# Substitutions in a nanobody designed against CutA

The target was the divalent-cation tolerance protein CutA from Alphaproteobacteria.

Target sequence: MIHVSTTCPDLDSARMLACTALQARLAASANITPGIRSLFHWRGTIEEQEEVGLTLKTRAAHRQSLMELIEEEHPCDLPVIIWEEVGAGSDAEAWVSEETGGD

Starting nanobody, numbered sequentially along the chain: QVQLVETGGGLVQPGGSLRLSCAASGFTFSKHYMGWARQVPGKGLEWVSYIANRGVAVYQDSVKGRFTISRDNAKSTVYLQMNSLKPEDTAVYYCATVTFSESGTLLLLSWGQGTQVTVSS

Backbone model:
């Protein structure tokens, strides 16, 4: 399976993206993590803001479609969206496959 | 004050097509998910399709491939193109603003008066 991750400016935008991905069966689950302190380089300074983390679990075959959904509907102009391959137990792999349109 | 006005319903034979329109006013249309729900005679209200702010669309399985939702943010209008209509599609169709509860349940926040779609020989 894969994780697809991004950060959102607030809980509502994270929930809207998560629920849309789940309803489309492009993800099996979503983890939403409030209270993220983000520090980043911007125009020669280190800026700080509060964000909400969003991580979606899905099958590798849905990676492009899920990233496209997030890019299209993300509230930020230049969102950072990453993905990683992860190992999981056979029951978890089967569950992710089943919820995302596999048999 | 939020207003949603559905048009385009009517009587059609099985296999036919209809295009529903929904004119919206009283809110910032481009910042809201929009959707269609239907009231089938003798059944509860069920969602049909919704469309995110910039056009990502999601469909109930029973209509996938036959119905197409779209939106025009400049005209504050959402559409439902209904093809290959079946008698079980007979319902009052409502345009709505949609959101998700904290438990992930799709919720209809505001909705119009509805438009009747009848699919019959």
């Amino acid at each position: 399976m894969i994780h697809v991750s991004t950060t959102c400016p607030d809980l509502d935008s994270a929930r809207m993206l998560a629920c849309t991905a789940l309803q489309a069966r492009l993800a099996a689950s979503a983890n939403i993590t409030p209270g993220i302190r983000s520090l980043f380089h911007w125009r020669g300074t280190i800026e700080e803001q509060e964000e909400v983390g969003l991580t979606l679990k899905t099958r590798a075959a849905h990676r492009q479609s899920l990233m496209e959904l997030i890019e299209e509907e993300h509230p930020c102009d230049l969102p950072v969206i990453i993905w990683e391959e992860v190992g999981a137990g056979s029951d978890a792999e089967a569950w992710v496959s089943e919820e995302t349109g596999g048999d | 004050q939020v207003q949603l006005v559905e048009t385009g319903g009517g009587l059609v034979q099985p296999g036919g097509s209809l295009r529903l329109s929904c004119a919206a006013s009283g809110f910032t249309f481009s910042k809201h998910y929009m959707g269609w729900a239907r009231q089938v005679p003798g059944k509860g209200l069920e969602w049909v399709s919704y469309i995110a702010n910039r056009g990502v669309a999601v469909y109930q399985d029973s209509v996938k491939g036959r119905f197409t939702i779209s939106r025009d943010n400049a005209k504050s209008t959402v559409y439902l193109q209904m093809n290959s209509l079946k008698p079980e599609d007979t319902a009052v169709y409502y345009c709505a603003t949609v959101t998700f509860s904290e438990s992930g349940t799709l919720l209809l926040l505001s909705w119009g008066q509805g438009t009747q779609v009848t699919v019959s020989s």

All structures and binding outcomes described here were computed, and none was measured.

## 1. A52T+V58F

The binder bearing A52T+V58F was predicted to engage the target far less tightly than the running best, at this point the starting design. In CDR2, A52 had rested against target E73, and V58 against target Q23 and A24. The variant could not be placed reliably on the target. Both substitutions added bulk, which suggested crowding, although neither could be blamed individually.

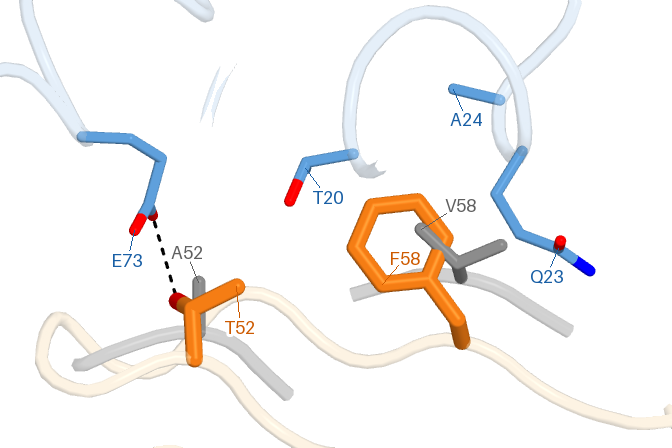
A52T+V58F near target T20, Q23, A24 and E73, with old side chains gray, new ones orange and target residues blue. Throughout, dashed lines are the polar contacts of just the one model drawn; the discussion ignores those that don't recur across predictions.

## 2. N53Y

N53Y in CDR2 gave what was likely a better binder, and it became the running best. Tyrosine kept the backbone hydrogen bond that asparagine had made to target E73. Elsewhere, binder Y33 replaced Y50 as the hydrogen-bond partner of target T20, while the backbones of binder S101 and G104 formed bonds to target R15 and Q23, respectively. The ring gained no contact of its own, so its benefit may have been indirect.

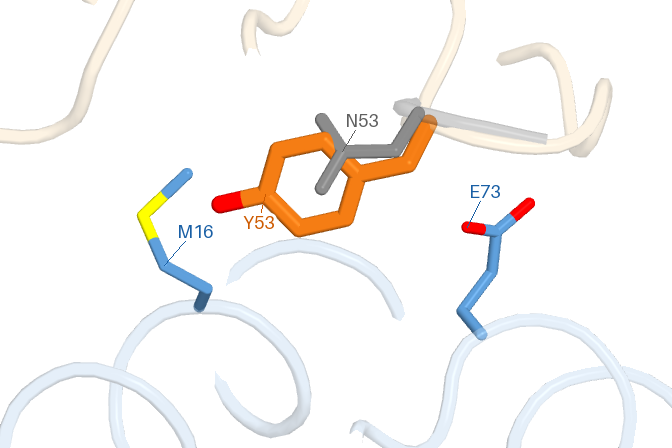
N53Y with target M16 and E73.

## 3. F100E

F100E was a large loss for predicted binding. The CDR3 phenylalanine had lain against target M16, C19 and Q23, and with glutamate there the model found no dependable binding arrangement. A carboxylate is costly to strip of water and was probably a poor match for the nonpolar methionine and cysteine.

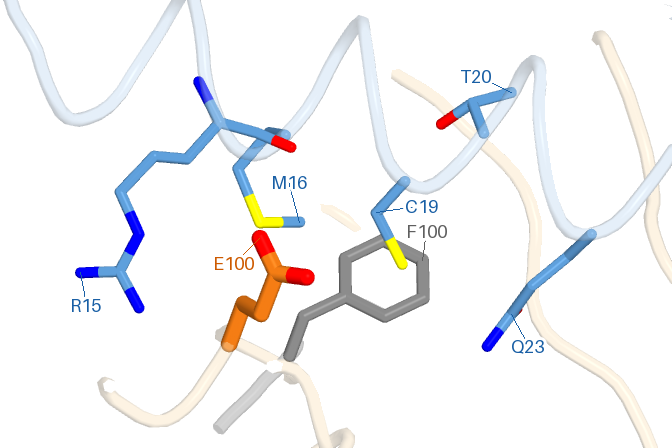
F100E with target R15, M16, C19, T20 and Q23.

## 4. R54Y+S101T

The predicted affinity conferred by R54Y+S101T trailed that of the running best by a wide margin. In CDR2, R54 had lain along target E72 and hydrogen-bonded to its backbone, while its own backbone bonded to E73. In CDR3, the S101 backbone had bonded to target R15. The variant's placement was too uncertain to interpret. Removing a positive charge beside glutamates was a plausible cause, but branching at position 101 could also have contributed.

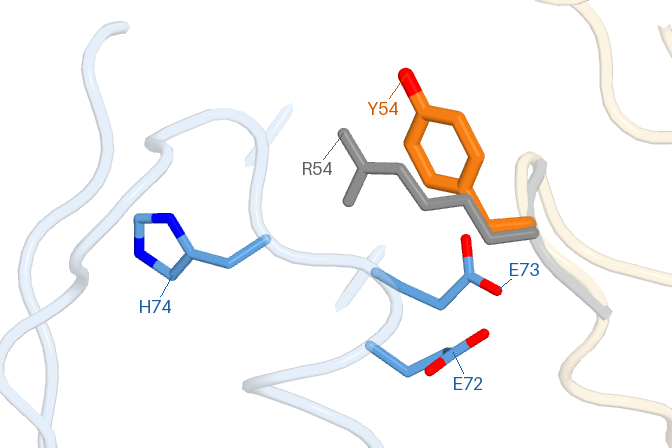
R54Y with target E72, E73 and H74.

## 5. V56F

The binder bearing V56F was predicted to engage the target far more tightly than the running best, and replaced it. This CDR2 valine had touched target L69, E72 and E73. Phenylalanine gave up E72 but reached L26, keeping the other contacts and the backbone bond to E73. The larger ring probably covered the hydrophobic patch between the target leucines more fully. Binder Y33 and F100 also settled against target T20, and Y50 gained a hydrogen bond to target Q23 as G104 lost one.

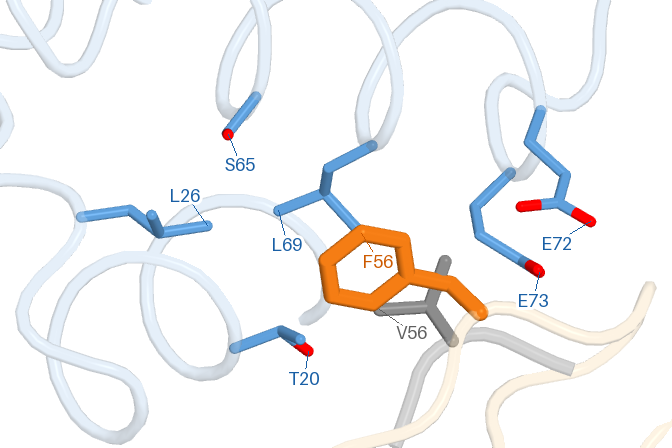
V56F with target T20, L26, S65, L69, E72 and E73.

## 6. L109E

L109E in the binder was likely on par with the running best, which was kept. Neither leucine nor glutamate at this CDR3 position made lasting contact with the target, which probably explained why the charge was tolerated. A backbone hydrogen bond from binder E102 to target R15 disappeared without evident cost.

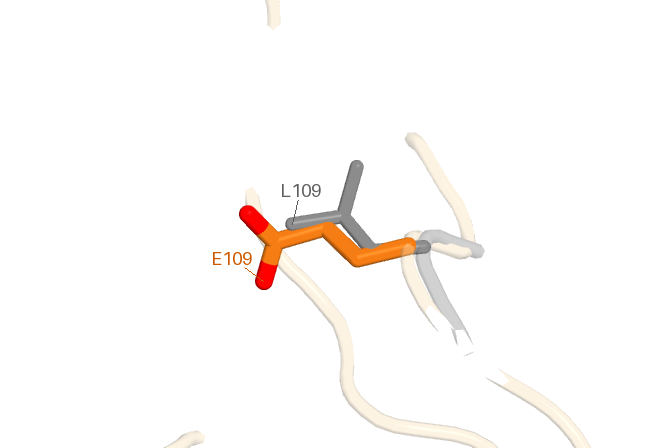
L109E, with no target residue near enough to draw.

## 7. Y33F

Y33F was a loss for predicted binding. The CDR1 tyrosine had touched target M16 and T20 and hydrogen-bonded to T20, whereas phenylalanine, lacking the hydroxyl, retained only M16. Binder Y50 switched from target Q23 to a bond with T20, but this and smaller shifts in CDR2 did not compensate. The hydroxyl therefore appeared to be a useful polar anchor.

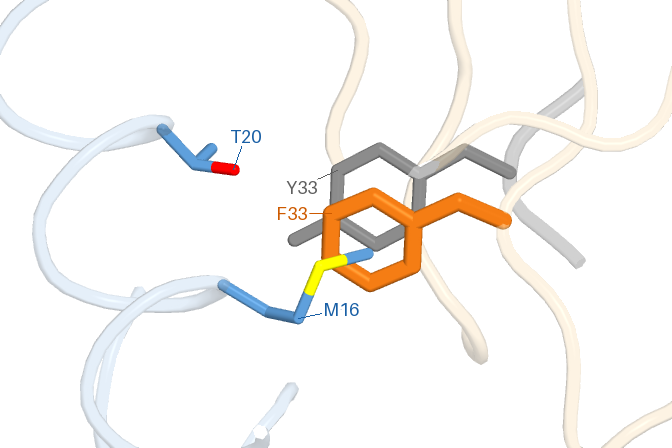
Y33F with target M16 and T20.

## 8. L107Q

The predicted affinity conferred by L107Q roughly equalled that of the running best, and the substitution was not retained. This CDR3 position stayed clear of the target with either side chain, so greater polarity presumably mattered little. The bond from binder E102 to target R15 again proved dispensable.

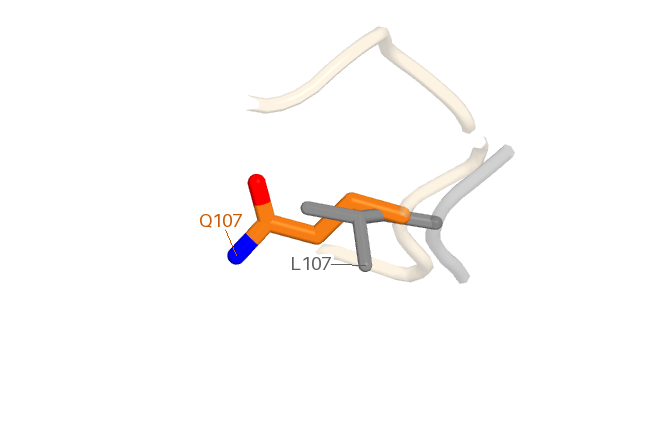
L107Q, with no target residue close enough to show.

## 9. T28D

The binder bearing T28D was expected to engage the target about as tightly as the running best, which remained in place. Neither threonine nor aspartate at this CDR1 position had a persistent target partner, and the rest of the interface was unchanged.

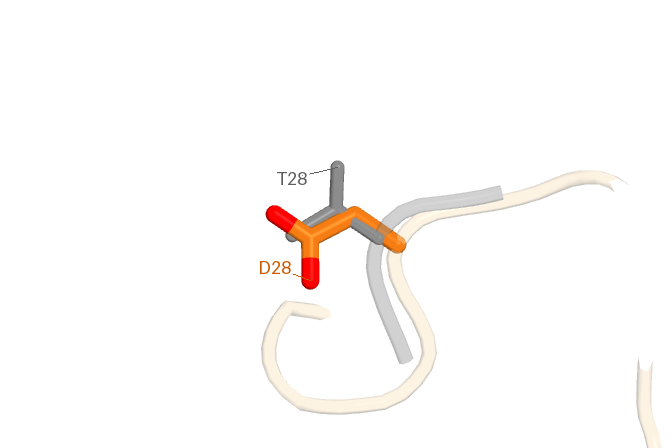
T28D, with no target residue within drawing range.

## 10. S103A

S103A gave a binder likely comparable to the running best and was not carried forward. Serine and alanine at this CDR3 position both merely grazed target R15, suggesting that the hydroxyl contributed little. Once more, the bond between binder E102 and target R15 was lost.

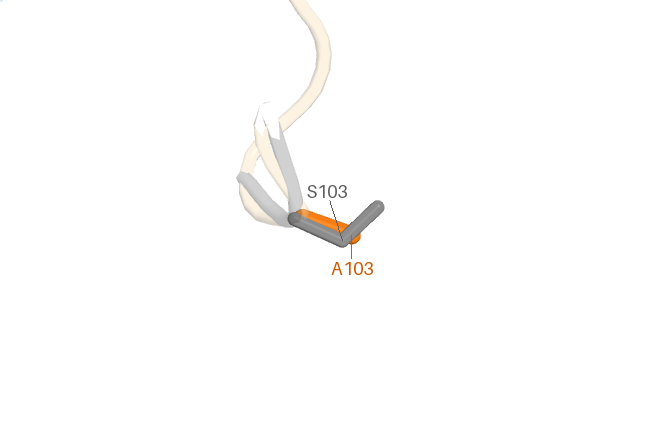
S103A, with no target residue near enough to appear.

## 11. F56P

F56P was a severe loss for predicted binding. Phenylalanine had contacted target L26, L69 and E73 and made a backbone bond to E73, but the proline variant yielded no credible complex. Proline has a short reach, lacks an amide hydrogen and restricts the backbone, so it may have disrupted both the hydrophobic contact and the shape of CDR2.

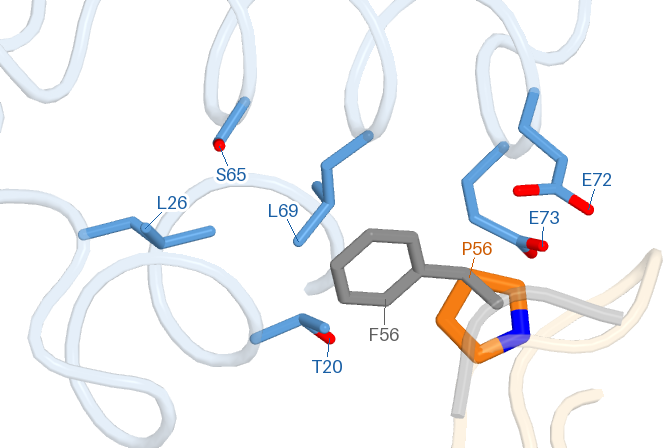
F56P with target T20, L26, S65, L69, E72 and E73.

## 12. F100Y+L109E

The predicted affinity conferred by F100Y+L109E exceeded that of the running best, and both substitutions were carried forward. Y100 preserved the contacts with target M16 and C19 and the backbone bond to R15, but no longer leaned on T20 or Q23. E109 remained away from the target. Binder F56 reached target A24, V58 moved from A24 to Q23, Y50 lost its hydrogen bond to Q23, and Y33 stayed bonded to T20 with less close packing.

Because L109E alone had been neutral in step 6, F100Y was the likelier source of the gain. The contacts did not explain it, as the added hydroxyl had no evident partner.

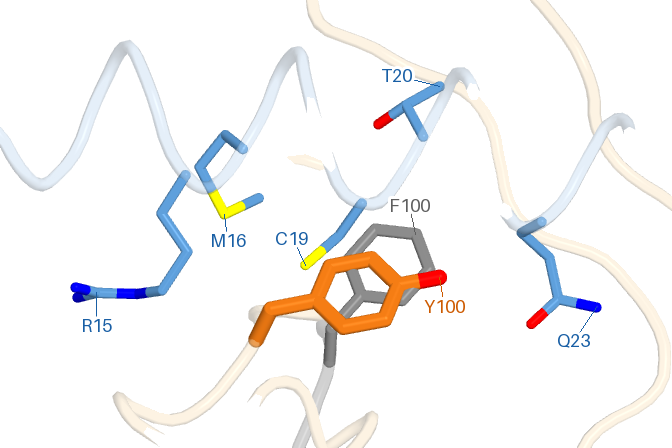
F100Y with target R15, M16, C19, T20 and Q23.

## 13. G55R

The binder bearing G55R was predicted to engage the target far less tightly than the running best. The CDR2 glycine had contributed only a backbone bond to target E73. Arginine kept it and added packing and a salt bridge with target E72, while framework W47 and CDR2 V58 lost contact with target Q23. Glycine permits backbone angles unfavorable to other residues, and loop strain may have outweighed the new charge pair.

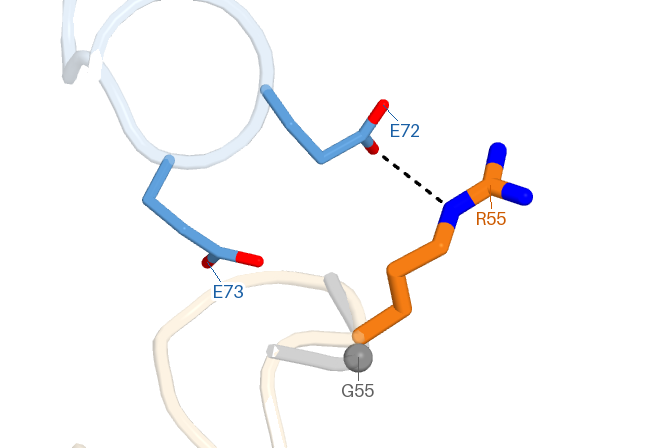
G55R with target E72 and E73.

## 14. Y33L

Y33L gave what was likely a much poorer binder than the running best. Leucine maintained neither the contact with target M16 nor the hydrogen bond to T20. Binder Y53 moved against M16 and Y100 bonded to T20, while W47 left target Q23. The penalty was greater than for Y33F, albeit in a different background, suggesting that the ring's reach mattered as well as the hydroxyl.

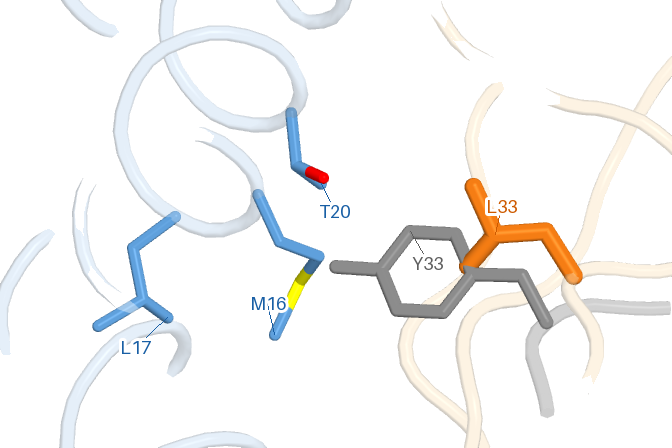
Y33L with target M16, L17 and T20.

## 15. Y50W

Y50W was a loss for modelled binding. Like tyrosine, tryptophan at this CDR2 position rested against target Q23, but binder W47 and V58 lost their contacts with that residue, V58 shifting to A24. New hydrogen bonds from binder Y100 to target T20 and from the G104 backbone to Q23 did not offset the change. The broader indole may have crowded its neighbors around Q23.

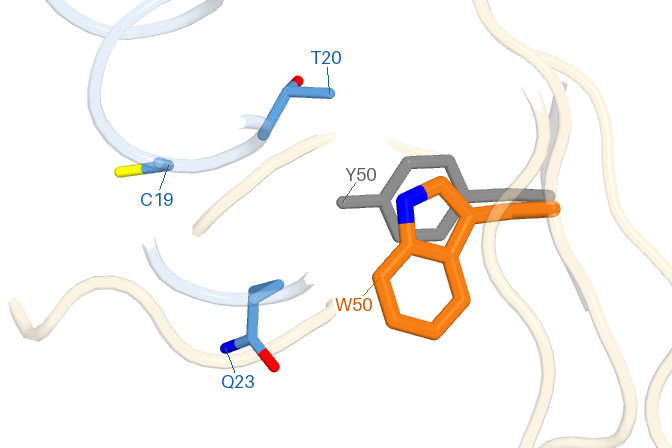
Y50W with target C19, T20 and Q23.

## 16. Y33V+Y50H

The predicted affinity conferred by Y33V+Y50H fell far below that of the running best. V33 still touched target M16, now joined by binder Y53, but could not hydrogen-bond to T20. H50 remained against target Q23. Binder W47, R54 and F56 lost their packing with target Q23, E72 and L26, respectively, suggesting a general loosening. The result fitted the earlier losses at position 33, though the share due to Y50H was unknown.

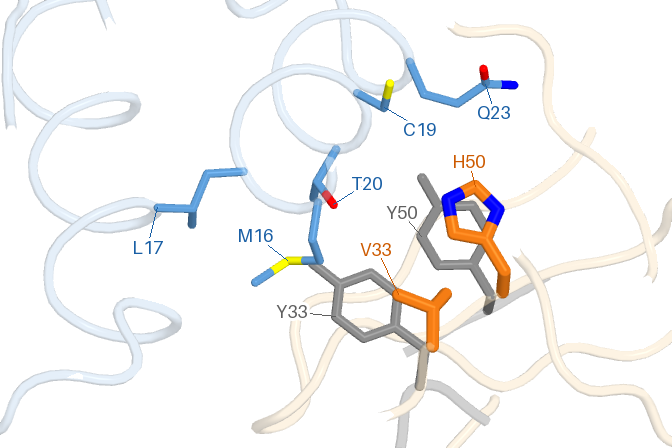
Y33V+Y50H with target M16, L17, C19, T20 and Q23.

## 17. G55K

The binder bearing G55K was predicted to engage the target less tightly than the running best. Like arginine, lysine kept the backbone bond to target E73 and added packing and a salt bridge with E72. No other contacts changed, so the interface itself did not explain the decline. Both results were consistent with the loop needing glycine's conformational freedom.

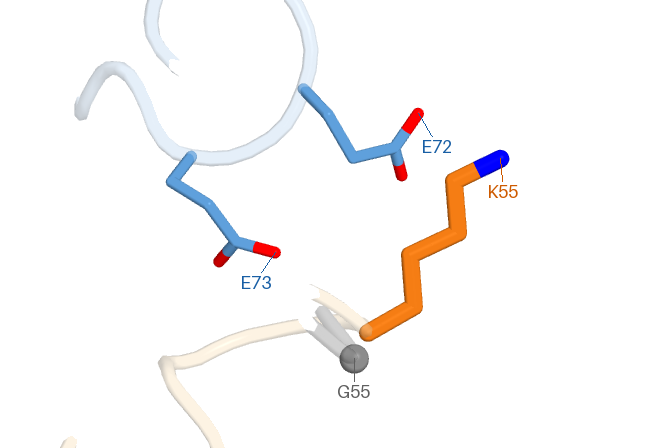
G55K with target E72 and E73.

## 18. Y33T+F56M

Y33T+F56M gave what was likely a far poorer binder than the running best. Y33 had engaged target M16 and T20, and F56 had spanned target T20, A24, L26, L69 and E73. No trustworthy arrangement emerged for the variant. Threonine was probably too short to replace tyrosine, and flexible methionine may have filled the leucine patch less well, but their effects could not be separated.

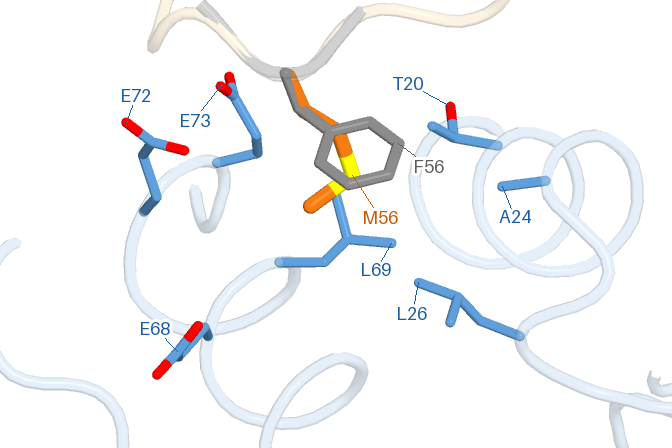
F56M, with the variant laid onto the earlier design's pose, beside target T20, A24, L26, E68, L69, E72 and E73.

## The resulting design and the target's preferences

The best design overall came from step 12 and carried N53Y+V56F+F100Y+L109E. It was predicted to bind far better than the starting nanobody, with a confidently modelled interface.

Final sequence: QVQLVETGGGLVQPGGSLRLSCAASGFTFSKHYMGWARQVPGKGLEWVSYIAYRGFAVYQDSVKGRFTISRDNAKSTVYLQMNSLKPEDTAVYYCATVTYSESGTLLLESWGQGTQVTVSS

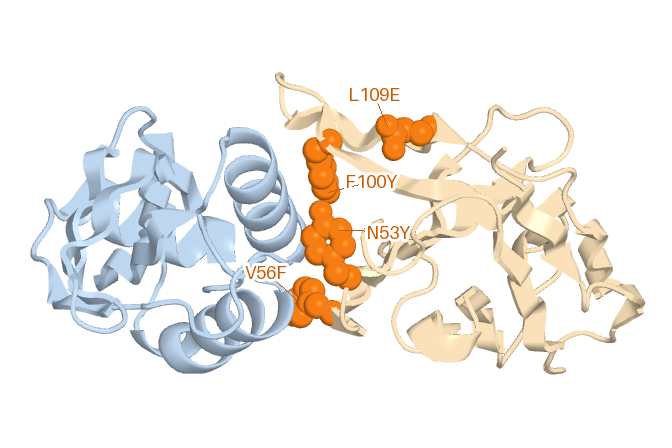
The final complex, with the target pale blue, the binder pale orange and side chains differing from the start as orange spheres.

The predictions favored aromatic side chains against a largely helical target surface. Along the helix running through target R15 to A24, the preferred binder offered Y33 to cover M16 and hydrogen-bond to T20, and Y100 to cover M16 and C19. The backbones of Y100 and S101 held target R15, while W47, Y50 and V58 gathered around target Q23. Phenylalanine was the favored residue at binder position 56, where it reached the hydrophobic patch around target L26 and L69.

At the target's acidic edge, the predictions favored a CDR2 whose backbone, from Y53 to F56, hydrogen-bonded to E73. Tyrosine was preferred to asparagine at position 53, and glycine to either basic residue at 55. A52 and R54 were retained, the latter forming a salt bridge with target D77, although each had been replaced only alongside another substitution.

The predictions argued against replacing Y33 or G55, and against tryptophan at 50, proline at 56 or glutamate at 100. The substitutions tested at peripheral binder positions 28, 103, 107 and 109 made little difference. Overall, the models favored well-fitted rings and an undisturbed CDR2 backbone over additional salt bridges to target E72.